The starting design was a 125-residue nanobody directed against a predicted Fe-Mo cluster-binding protein of the NifX family from unclassified Lachnospiraceae, of which the sequence may represent one domain. All structures and outcomes were computed rather than measured, with each sequence change judged by how the predicted interface scored.

Target: MAVRVGFASIDGNIIDQHFGHARFWQIYDIYEDDAKFVEVRKSYPACNGHCEGGFTDLIELLGDCQAIFTVKIGEGAAQAVLLKGIRVFEAQGSLVNIISALIEQNALADLEKKEEDRATQQT

Starting nanobody: QVQLQESGGGLVQAGGSLRLSCAASGHTRGILRMGWFRQAPGKEREFVGAIQWIGGSTSYADSVKDRFTISRDNAKNTVYLEMNNLKPEDTAVYYCAADRKHAYFWSNEDYYDYWGQGTQVTVSS

Predicted complex (target, then binder):
Amino acid sequence: MAVRVGFASIDGNIIDQHFGHARFWQIYDIYEDDAKFVEVRKSYPACNGHCEGGFTDLIELLGDCQAIFTVKIGEGAAQAVLLKGIRVFEAQGSLVNIISALIEQNALADLEKKEEDRATQQT
Amino acid sequence: QVQLQESGGGLVQAGGSLRLSCAASGHTRGILRMGWFRQAPGKEREFVGAIQWIGGSTSYADSVKDRFTISRDNAKNTVYLEMNNLKPEDTAVYYCAADRKHAYFWSNEDYYDYWGQGTQVTVSS
């Protein structure tokens, strides 16, 4: 079973963006022995005041992810992300190294979250 | 259920070093991070530092930054707290904590689900 993860990364090489200012998310599906790139998702930084309800649009963009990786996230945003069942990691460095660690350690296997993908569920 | 067992506490002179260990057992797959908190007599428990299982990122309280180092041993499900240049104000009971749910909120103890019994560290002048 795959674990879907999002990386706040402009070009897919390193994690380089704060959650609230991220414009590009690299989406991967992590398997027990492999990882597969899914897509790049574009987002707009959260704006002040009247044009948003906090981080709702960003969190919905990432709603199928079980985990996200970003350089930094504020406590309020992290709480909002967690309420949607998304785990947040603050990390720096190479996506390749982090993905390798995820596979080697099988670290996210027990998350088992693709709850929005109920179409494959049998009764 | 995860069980955490600290070891390595004791008495040490100021300026000295000590290494604490925390071994995790039970249902340890899916641990997202492990960390250390401490509580001195008459004070609230405070964050010392933590390590994320994925990527190995660490965070430390300002009071211990550059003196304490957290590392892990993948084969033993064990984290270490290496404490250098110890000061009398580092005297406390040190607790190991683990998080399988949240992965974030480094310093907020409410987000760590599993706790050890604690080990005493005493730094004498």
């Amino acid at each position: 079973m795959a674990v879907r993860v999002g990386f706040a990364s402009i070009d897919g090489n390193i994690i380089d963006q704060h959650f609230g200012h991220a414009r590009f998310w690299q989406i991967y599906d992590i398997y027990e022995d492999d990882a597969k790139f899914v897509e790049v998702r574009k987002s707009y930084p959260a704006c002040n005041g009247h044009c948003e309800g906090g981080f709702t649009d960003l969190i919905e963009l990432l709603g199928d992810c079980q985990a996200i990786f970003t350089v930094k996230i504020g406590e309020g945003a992290a709480q909002a992300v967690l309420l949607k069942g998304i785990r947040v990691f603050e990390a720096q460095g190479s996506l390749v190294n982090i993905i390798s660690a995820l596979i080697e350690q099988n670290a996210l296997a027990d998350l088992e979250k693709k709850e929005e993908d109920r179409a494959t569920q049998q009764t | 259920q995860v069980q955490l067992q600290e070891s390595g506490g004791g008495l040490v002179q100021a300026g000295g070093s000590l290494r604490l260990s925390c071994a995790a057992s039970g249902h340890t797959r899916g641990i997202l991070r492990m960390g250390w908190f401490r509580q001195a007599p008459g004070k609230e428990r405070e964050f010392v530092g933590a390590i994320q299982w994925i990527g190995g990122s660490t965070s430390y309280a300002d009071s211990v930054k550059d003196r304490f180092t957290i590392s892990r041993d993948n084969a033993k499900n064990t984290v270490y707290l290496e404490m250098n240049n110890l000061k009398p104000e580092d005297t406390a009971v040190y607790y190991c904590a683990a998080d399988r749910k949240h992965a974030y909120f480094w310093s907020n103890e409410d987000y760590y689900d599993y706790w050890g019994q604690g080990t005493q560290v005493t730094v004498s002048s």

Residues are numbered sequentially along each chain, not by an antibody scheme. The nanobody sat across a target strand and its flanking helices. Its Leu32 (CDR1), Gln52 and Ile54 (CDR2) and Ala103 (CDR3) gathered around target Phe89. Further CDR3 residues extended the site: Arg100 formed a salt bridge with target Asp110, the Lys101 backbone hydrogen-bonded to target Arg87, and Tyr104 and Phe105 lay against the helix bearing target Ala78. Each trial modified the incumbent, the best design up to that point.

## Trial 1: positions 55 and 57

Gly55→Ala and Ser57→Val, made together in CDR2, scored below the starting design. Gly55 had made no consistent contact, and Ser57 only grazed target Glu90 and Ala91. The variant could not be placed with confidence. Added bulk may have strained the loop, but neither mutation could be singled out.

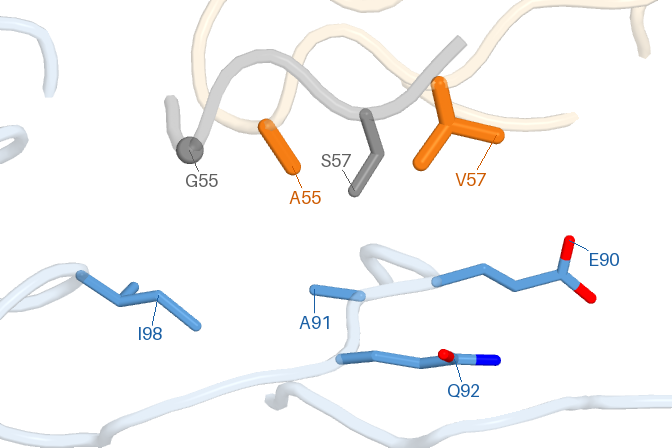
Gly55→Ala and Ser57→Val near target Glu90, Ala91, Gln92 and Ile98, with old side chains in gray, new ones in orange and target residues in blue. Each close-up shows one of several predicted models, with close polar atoms joined by dashes; a bond that most other predictions lack is treated as absent in the text.

## Trial 2: position 106

With Trp106→Tyr in CDR3, the design scored above the incumbent and replaced it. Tryptophan had only brushed target Glu90, whereas tyrosine hydrogen-bonded to it, suggesting that a hydroxyl at the ring's tip suited this acidic neighbour. The binder's Leu32 also gained contact with target Ala107, and its Tyr104 with target Glu75.

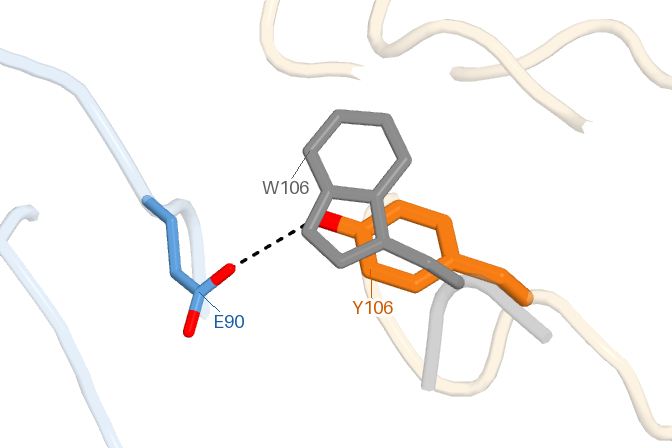
Trp106→Tyr beside target Glu90.

## Trial 3: position 101

Lys101→Pro in CDR3 scored far below the incumbent. Lysine had hydrogen-bonded through its backbone to target Arg87, and the variant had no reliable binding mode. Proline lacks an amide hydrogen and restricts the backbone, either of which could have disrupted that pairing.

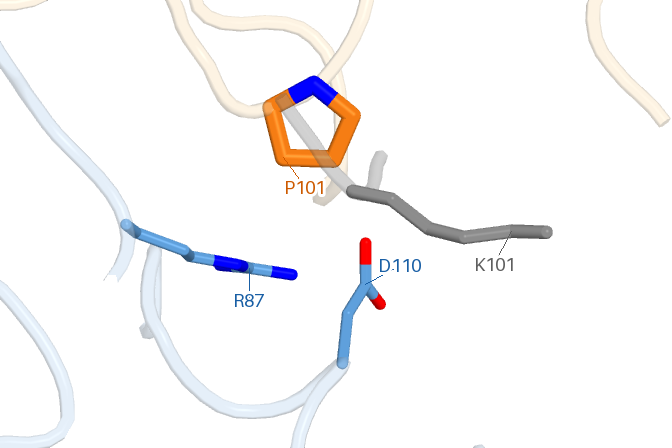
Lys101→Pro near target Arg87 and Asp110.

## Trial 4: position 52

The CDR2 mutation Gln52→Asn left the design below the incumbent. Glutamine had both rested on target Phe89 and hydrogen-bonded to the backbone of target Glu90. Asparagine, one methylene shorter, kept the bond but lost the packing, and the binder's Leu32 lost contact with target Ala107. Side-chain length therefore seemed to matter alongside the amide.

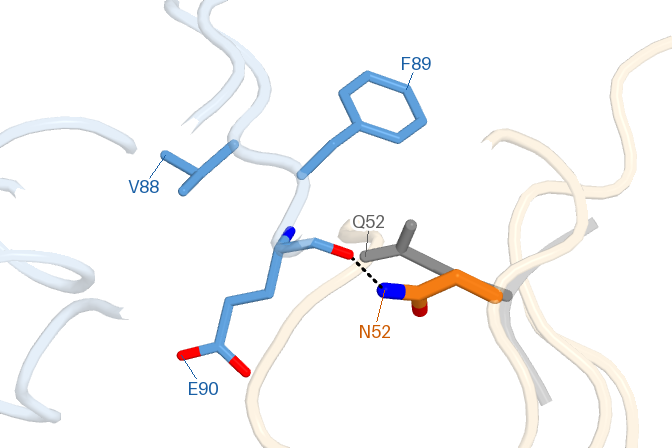
Gln52→Asn beside target Val88, Phe89 and Glu90.

## Trial 5: positions 32 and 104

Combining Leu32→Met in CDR1 with Tyr104→Arg in CDR3 scored far below the incumbent. Leucine had lain against target Phe89 and Ala107. Tyrosine had hydrogen-bonded to the backbone of target Ile73 while fitting among Ile73, Glu75, Ala78 and Glu90. No dependable placement emerged. Arginine might seem suited to the nearby glutamates, but it gave up the ring, and its effect could not be separated from methionine's.

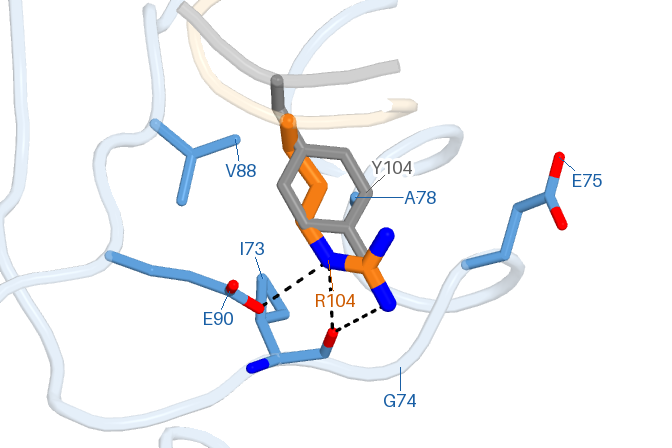
Tyr104→Arg among target Ile73, Gly74, Glu75, Ala78, Val88 and Glu90.

## Trial 6: positions 105 and 111

The CDR3 pair Phe105→Tyr and Tyr111→Glu scored far below the incumbent. Phe105 had covered target Ala78, Gln79 and Leu82, and Tyr111 had skimmed the latter two. The variant's position was uncertain. Both mutations brought polarity to a largely nonpolar helix face, so either could have been responsible.

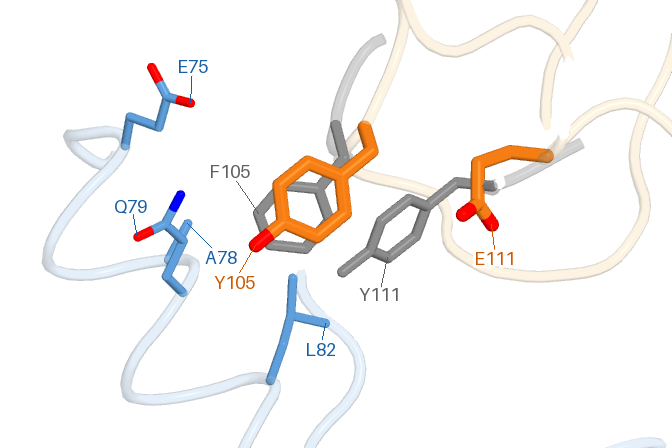
Phe105→Tyr and Tyr111→Glu near target Glu75, Ala78, Gln79 and Leu82.

## Trial 7: position 32

On its own, Leu32→Ile in CDR1 fell far below the incumbent. Leucine had contacted target Phe89 and Ala107, but its isomer yielded no trustworthy arrangement. Since isoleucine is similarly hydrophobic but branches nearer the backbone, the position probably depended on shape.

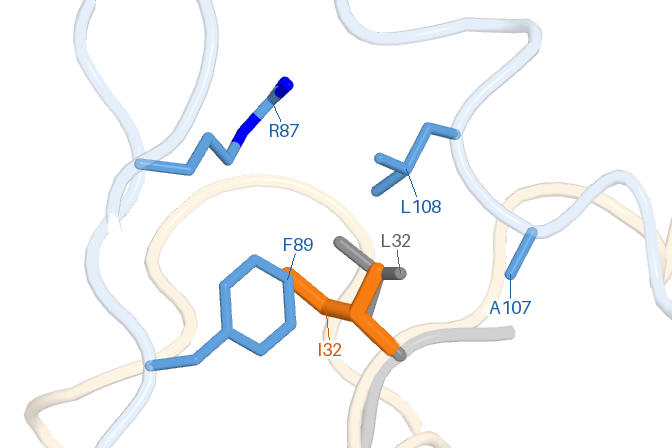
Leu32→Ile near target Arg87, Phe89, Ala107 and Leu108.

## Trial 8: positions 101 and 107

Lys101→Gln and Ser107→Phe, both in CDR3, scored above the incumbent and were carried forward. Glutamine retained the backbone bond to target Arg87, added another hydrogen bond to it and leaned on target Glu112. Removing a positive charge beside arginine may have helped. Phenylalanine lay against target Glu75, where serine had made no lasting contact.

Elsewhere, the binder's Ala103 met target Arg87, and its Tyr104 paired backbone to backbone with target Val88. The bond from Tyr106 to target Glu90 and the contact of Leu32 with target Ala107 disappeared. This trial could not divide the credit between the mutations.

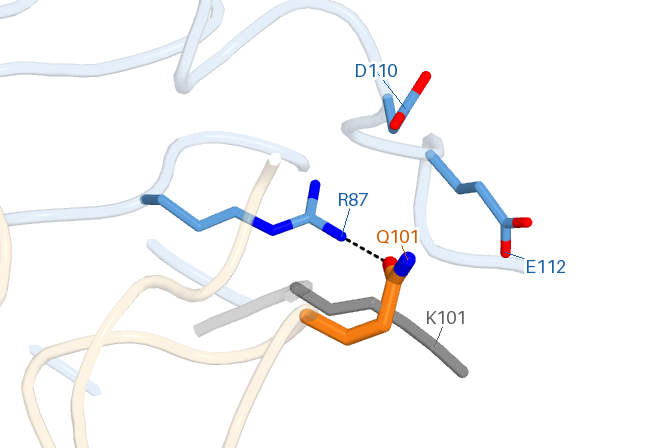
Lys101→Gln near target Arg87, Asp110 and Glu112.

## Trial 9: position 101

Gln101→Pro scored far below the new incumbent. Glutamine had supplied hydrogen bonds to target Arg87 and contact with target Glu112, while proline again left the complex unresolved. The same result in two backgrounds suggested that this part of CDR3 could not accommodate proline's backbone.

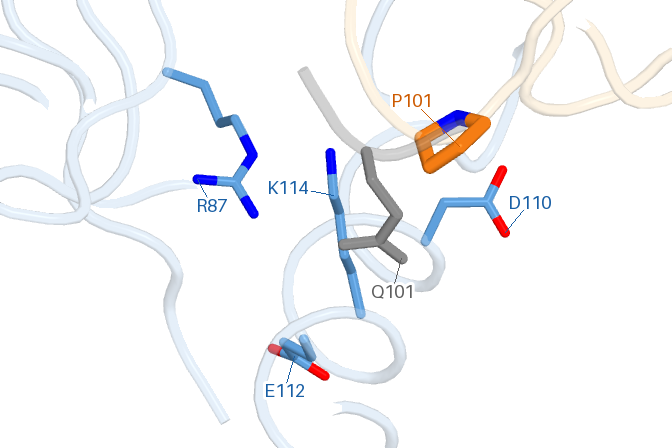
Gln101→Pro near target Arg87, Asp110, Glu112 and Lys114.

## Trial 10: position 53

Trp53→Phe in CDR2 lifted the design above the incumbent and was retained. Both rings made only glancing contact with target Gln105, so local contacts did not explain the gain. The binder's Gln101 newly reached target Leu111, perhaps through a small shift in how the nanobody sat.

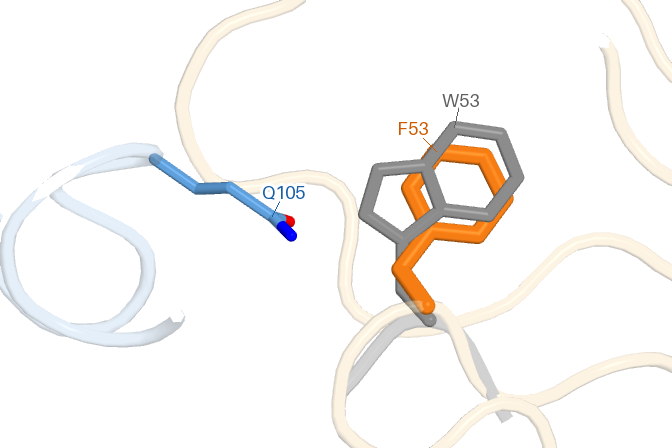
Trp53→Phe beside target Gln105.

## Trial 11: position 101

The design carrying Gln101→Val scored far below the incumbent. Glutamine had by then been hydrogen-bonding to target Arg87 and the backbones of Asp110 and Glu112, and lying against Leu111 and Glu112. Valine merely rested on Arg87, without even the backbone bond. The binder's Tyr104 lost its bond to the backbone of target Glu75, although Phe105 gained contact with that residue. Position 101 apparently needed a longer, polar side chain.

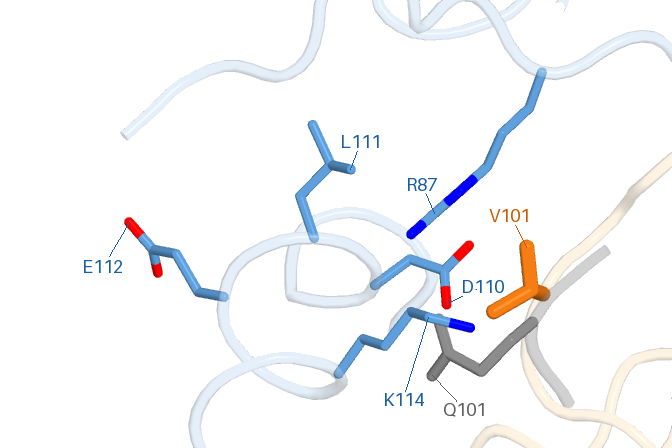
Gln101→Val near target Arg87, Asp110, Leu111, Glu112 and Lys114.

## Trial 12: positions 52 and 105

Together, Gln52→His in CDR2 and Phe105→Leu in CDR3 scored far below the incumbent. Glutamine had engaged target Phe89 and the Glu90 backbone, and phenylalanine had spanned target Ala78, Gln79 and Leu82. No convincing complex was predicted. Histidine is stiffer than glutamine, and leucine lacks phenylalanine's flat face, so either may have fitted poorly.

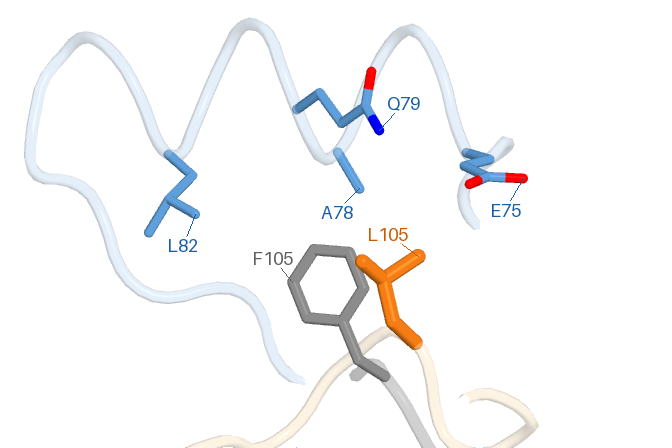
Phe105→Leu near target Glu75, Ala78, Gln79 and Leu82.

## Trial 13: position 107

The reversion Phe107→Ser in CDR3 put the design far below the incumbent. Serine did not maintain the ring's contact with target Glu75. The binder's Gln101 also lost its contact with target Leu111 and its bond to the Glu112 backbone, while Ile54 exchanged target Ile98 for Phe89. This isolated the value of Phe107 in this background and suggested that it steadied the wider interface.

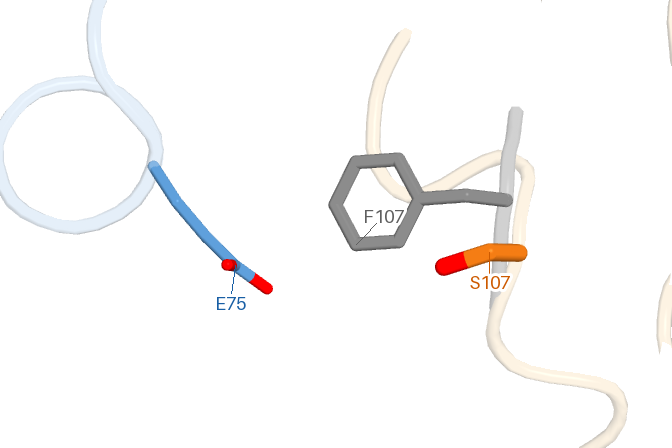
Phe107→Ser beside target Glu75.

## Trial 14: positions 55 and 105

Gly55→Asp in CDR2 with Phe105→Pro in CDR3 scored far below the incumbent. Glycine had been just within reach of target Ile98, and aspartate added only marginal contacts with Glu90, Ala91 and Gln92. Proline kept none of phenylalanine's steady contacts with the helix. The binder's Ile54 lost target Ile98 and Ala107, and Gln101 lost a hydrogen bond to target Arg87. Losing the ring was a plausible cause, as was placing an acid near Glu90.

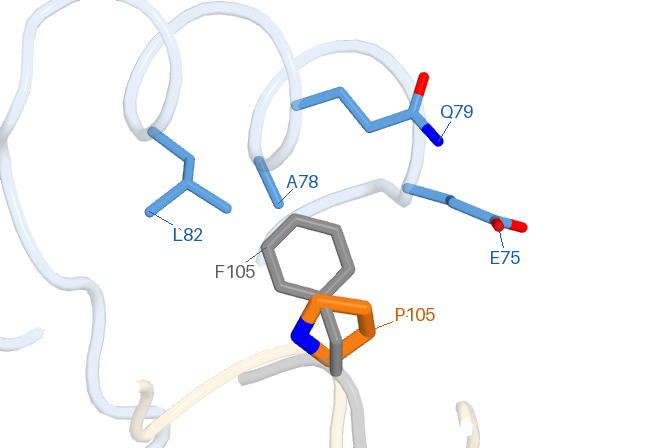
Phe105→Pro near target Glu75, Ala78, Gln79 and Leu82.

## Trial 15: position 104

Tyr104→Phe in CDR3 scored far below the incumbent. Tyrosine had hydrogen-bonded to the backbones of target Ile73 and Glu75, paired with the Val88 backbone, and nestled among those residues, Ala78 and Glu90. Removing only its hydroxyl left no confidently modelled complex, implying that this group anchored the ring.

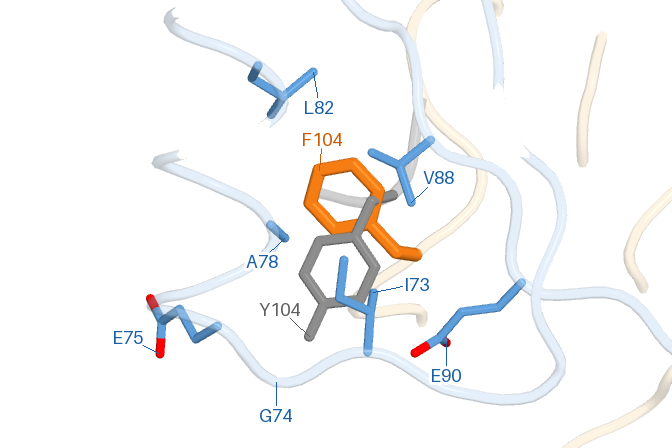
Tyr104→Phe among target Ile73, Gly74, Glu75, Ala78, Leu82, Val88 and Glu90.

## The resulting design and the target's preferences

The best design was that of trial 10, carrying Trp53→Phe, Lys101→Gln, Trp106→Tyr and Ser107→Phe. It scored far above the start, and its interface was predicted with moderate confidence.

Final nanobody: QVQLQESGGGLVQAGGSLRLSCAASGHTRGILRMGWFRQAPGKEREFVGAIQFIGGSTSYADSVKDRFTISRDNAKNTVYLEMNNLKPEDTAVYYCAADRQHAYFYFNEDYYDYWGQGTQVTVSS

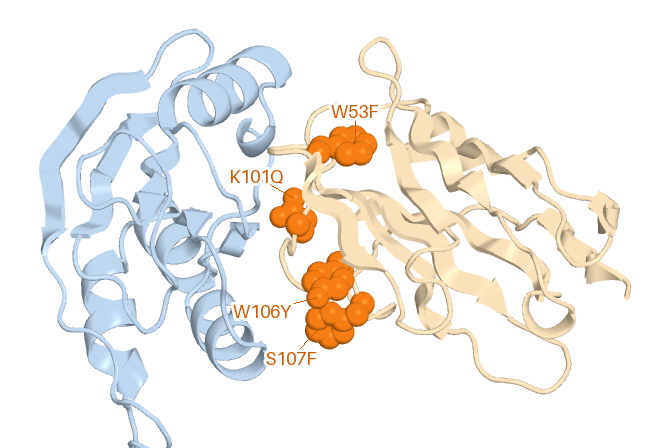
The whole final complex, with the target in pale blue, the binder in pale orange and side chains that differ from the start as orange spheres.

The predictions favored an interface led by CDR3: tyrosine at 104 to bond with the target backbone at Ile73 and Glu75, glutamine at 101 to link target Arg87 with the Asp110–Glu112 loop, and phenylalanine at 107 against target Glu75. Phe105 covered the adjoining helix, although it was never changed alone. Around target Phe89, they favored leucine at binder position 32 and glutamine at 52. Binder positions 53 and 106 preferred phenylalanine and tyrosine, respectively, to tryptophan, despite limited final contact. The binder's Ile54, in a hydrophobic patch, and its His27, Arg29 and Arg100, around target Asp110, also contributed contacts but went untested.

The predictions disfavored proline or valine at binder position 101, loss of the hydroxyl at 104, serine at 107, isoleucine at 32 and a shorter amide at 52. Even conservative substitutions were expected to weaken binding where shape or a hydrogen bond appeared to hold the nanobody in place.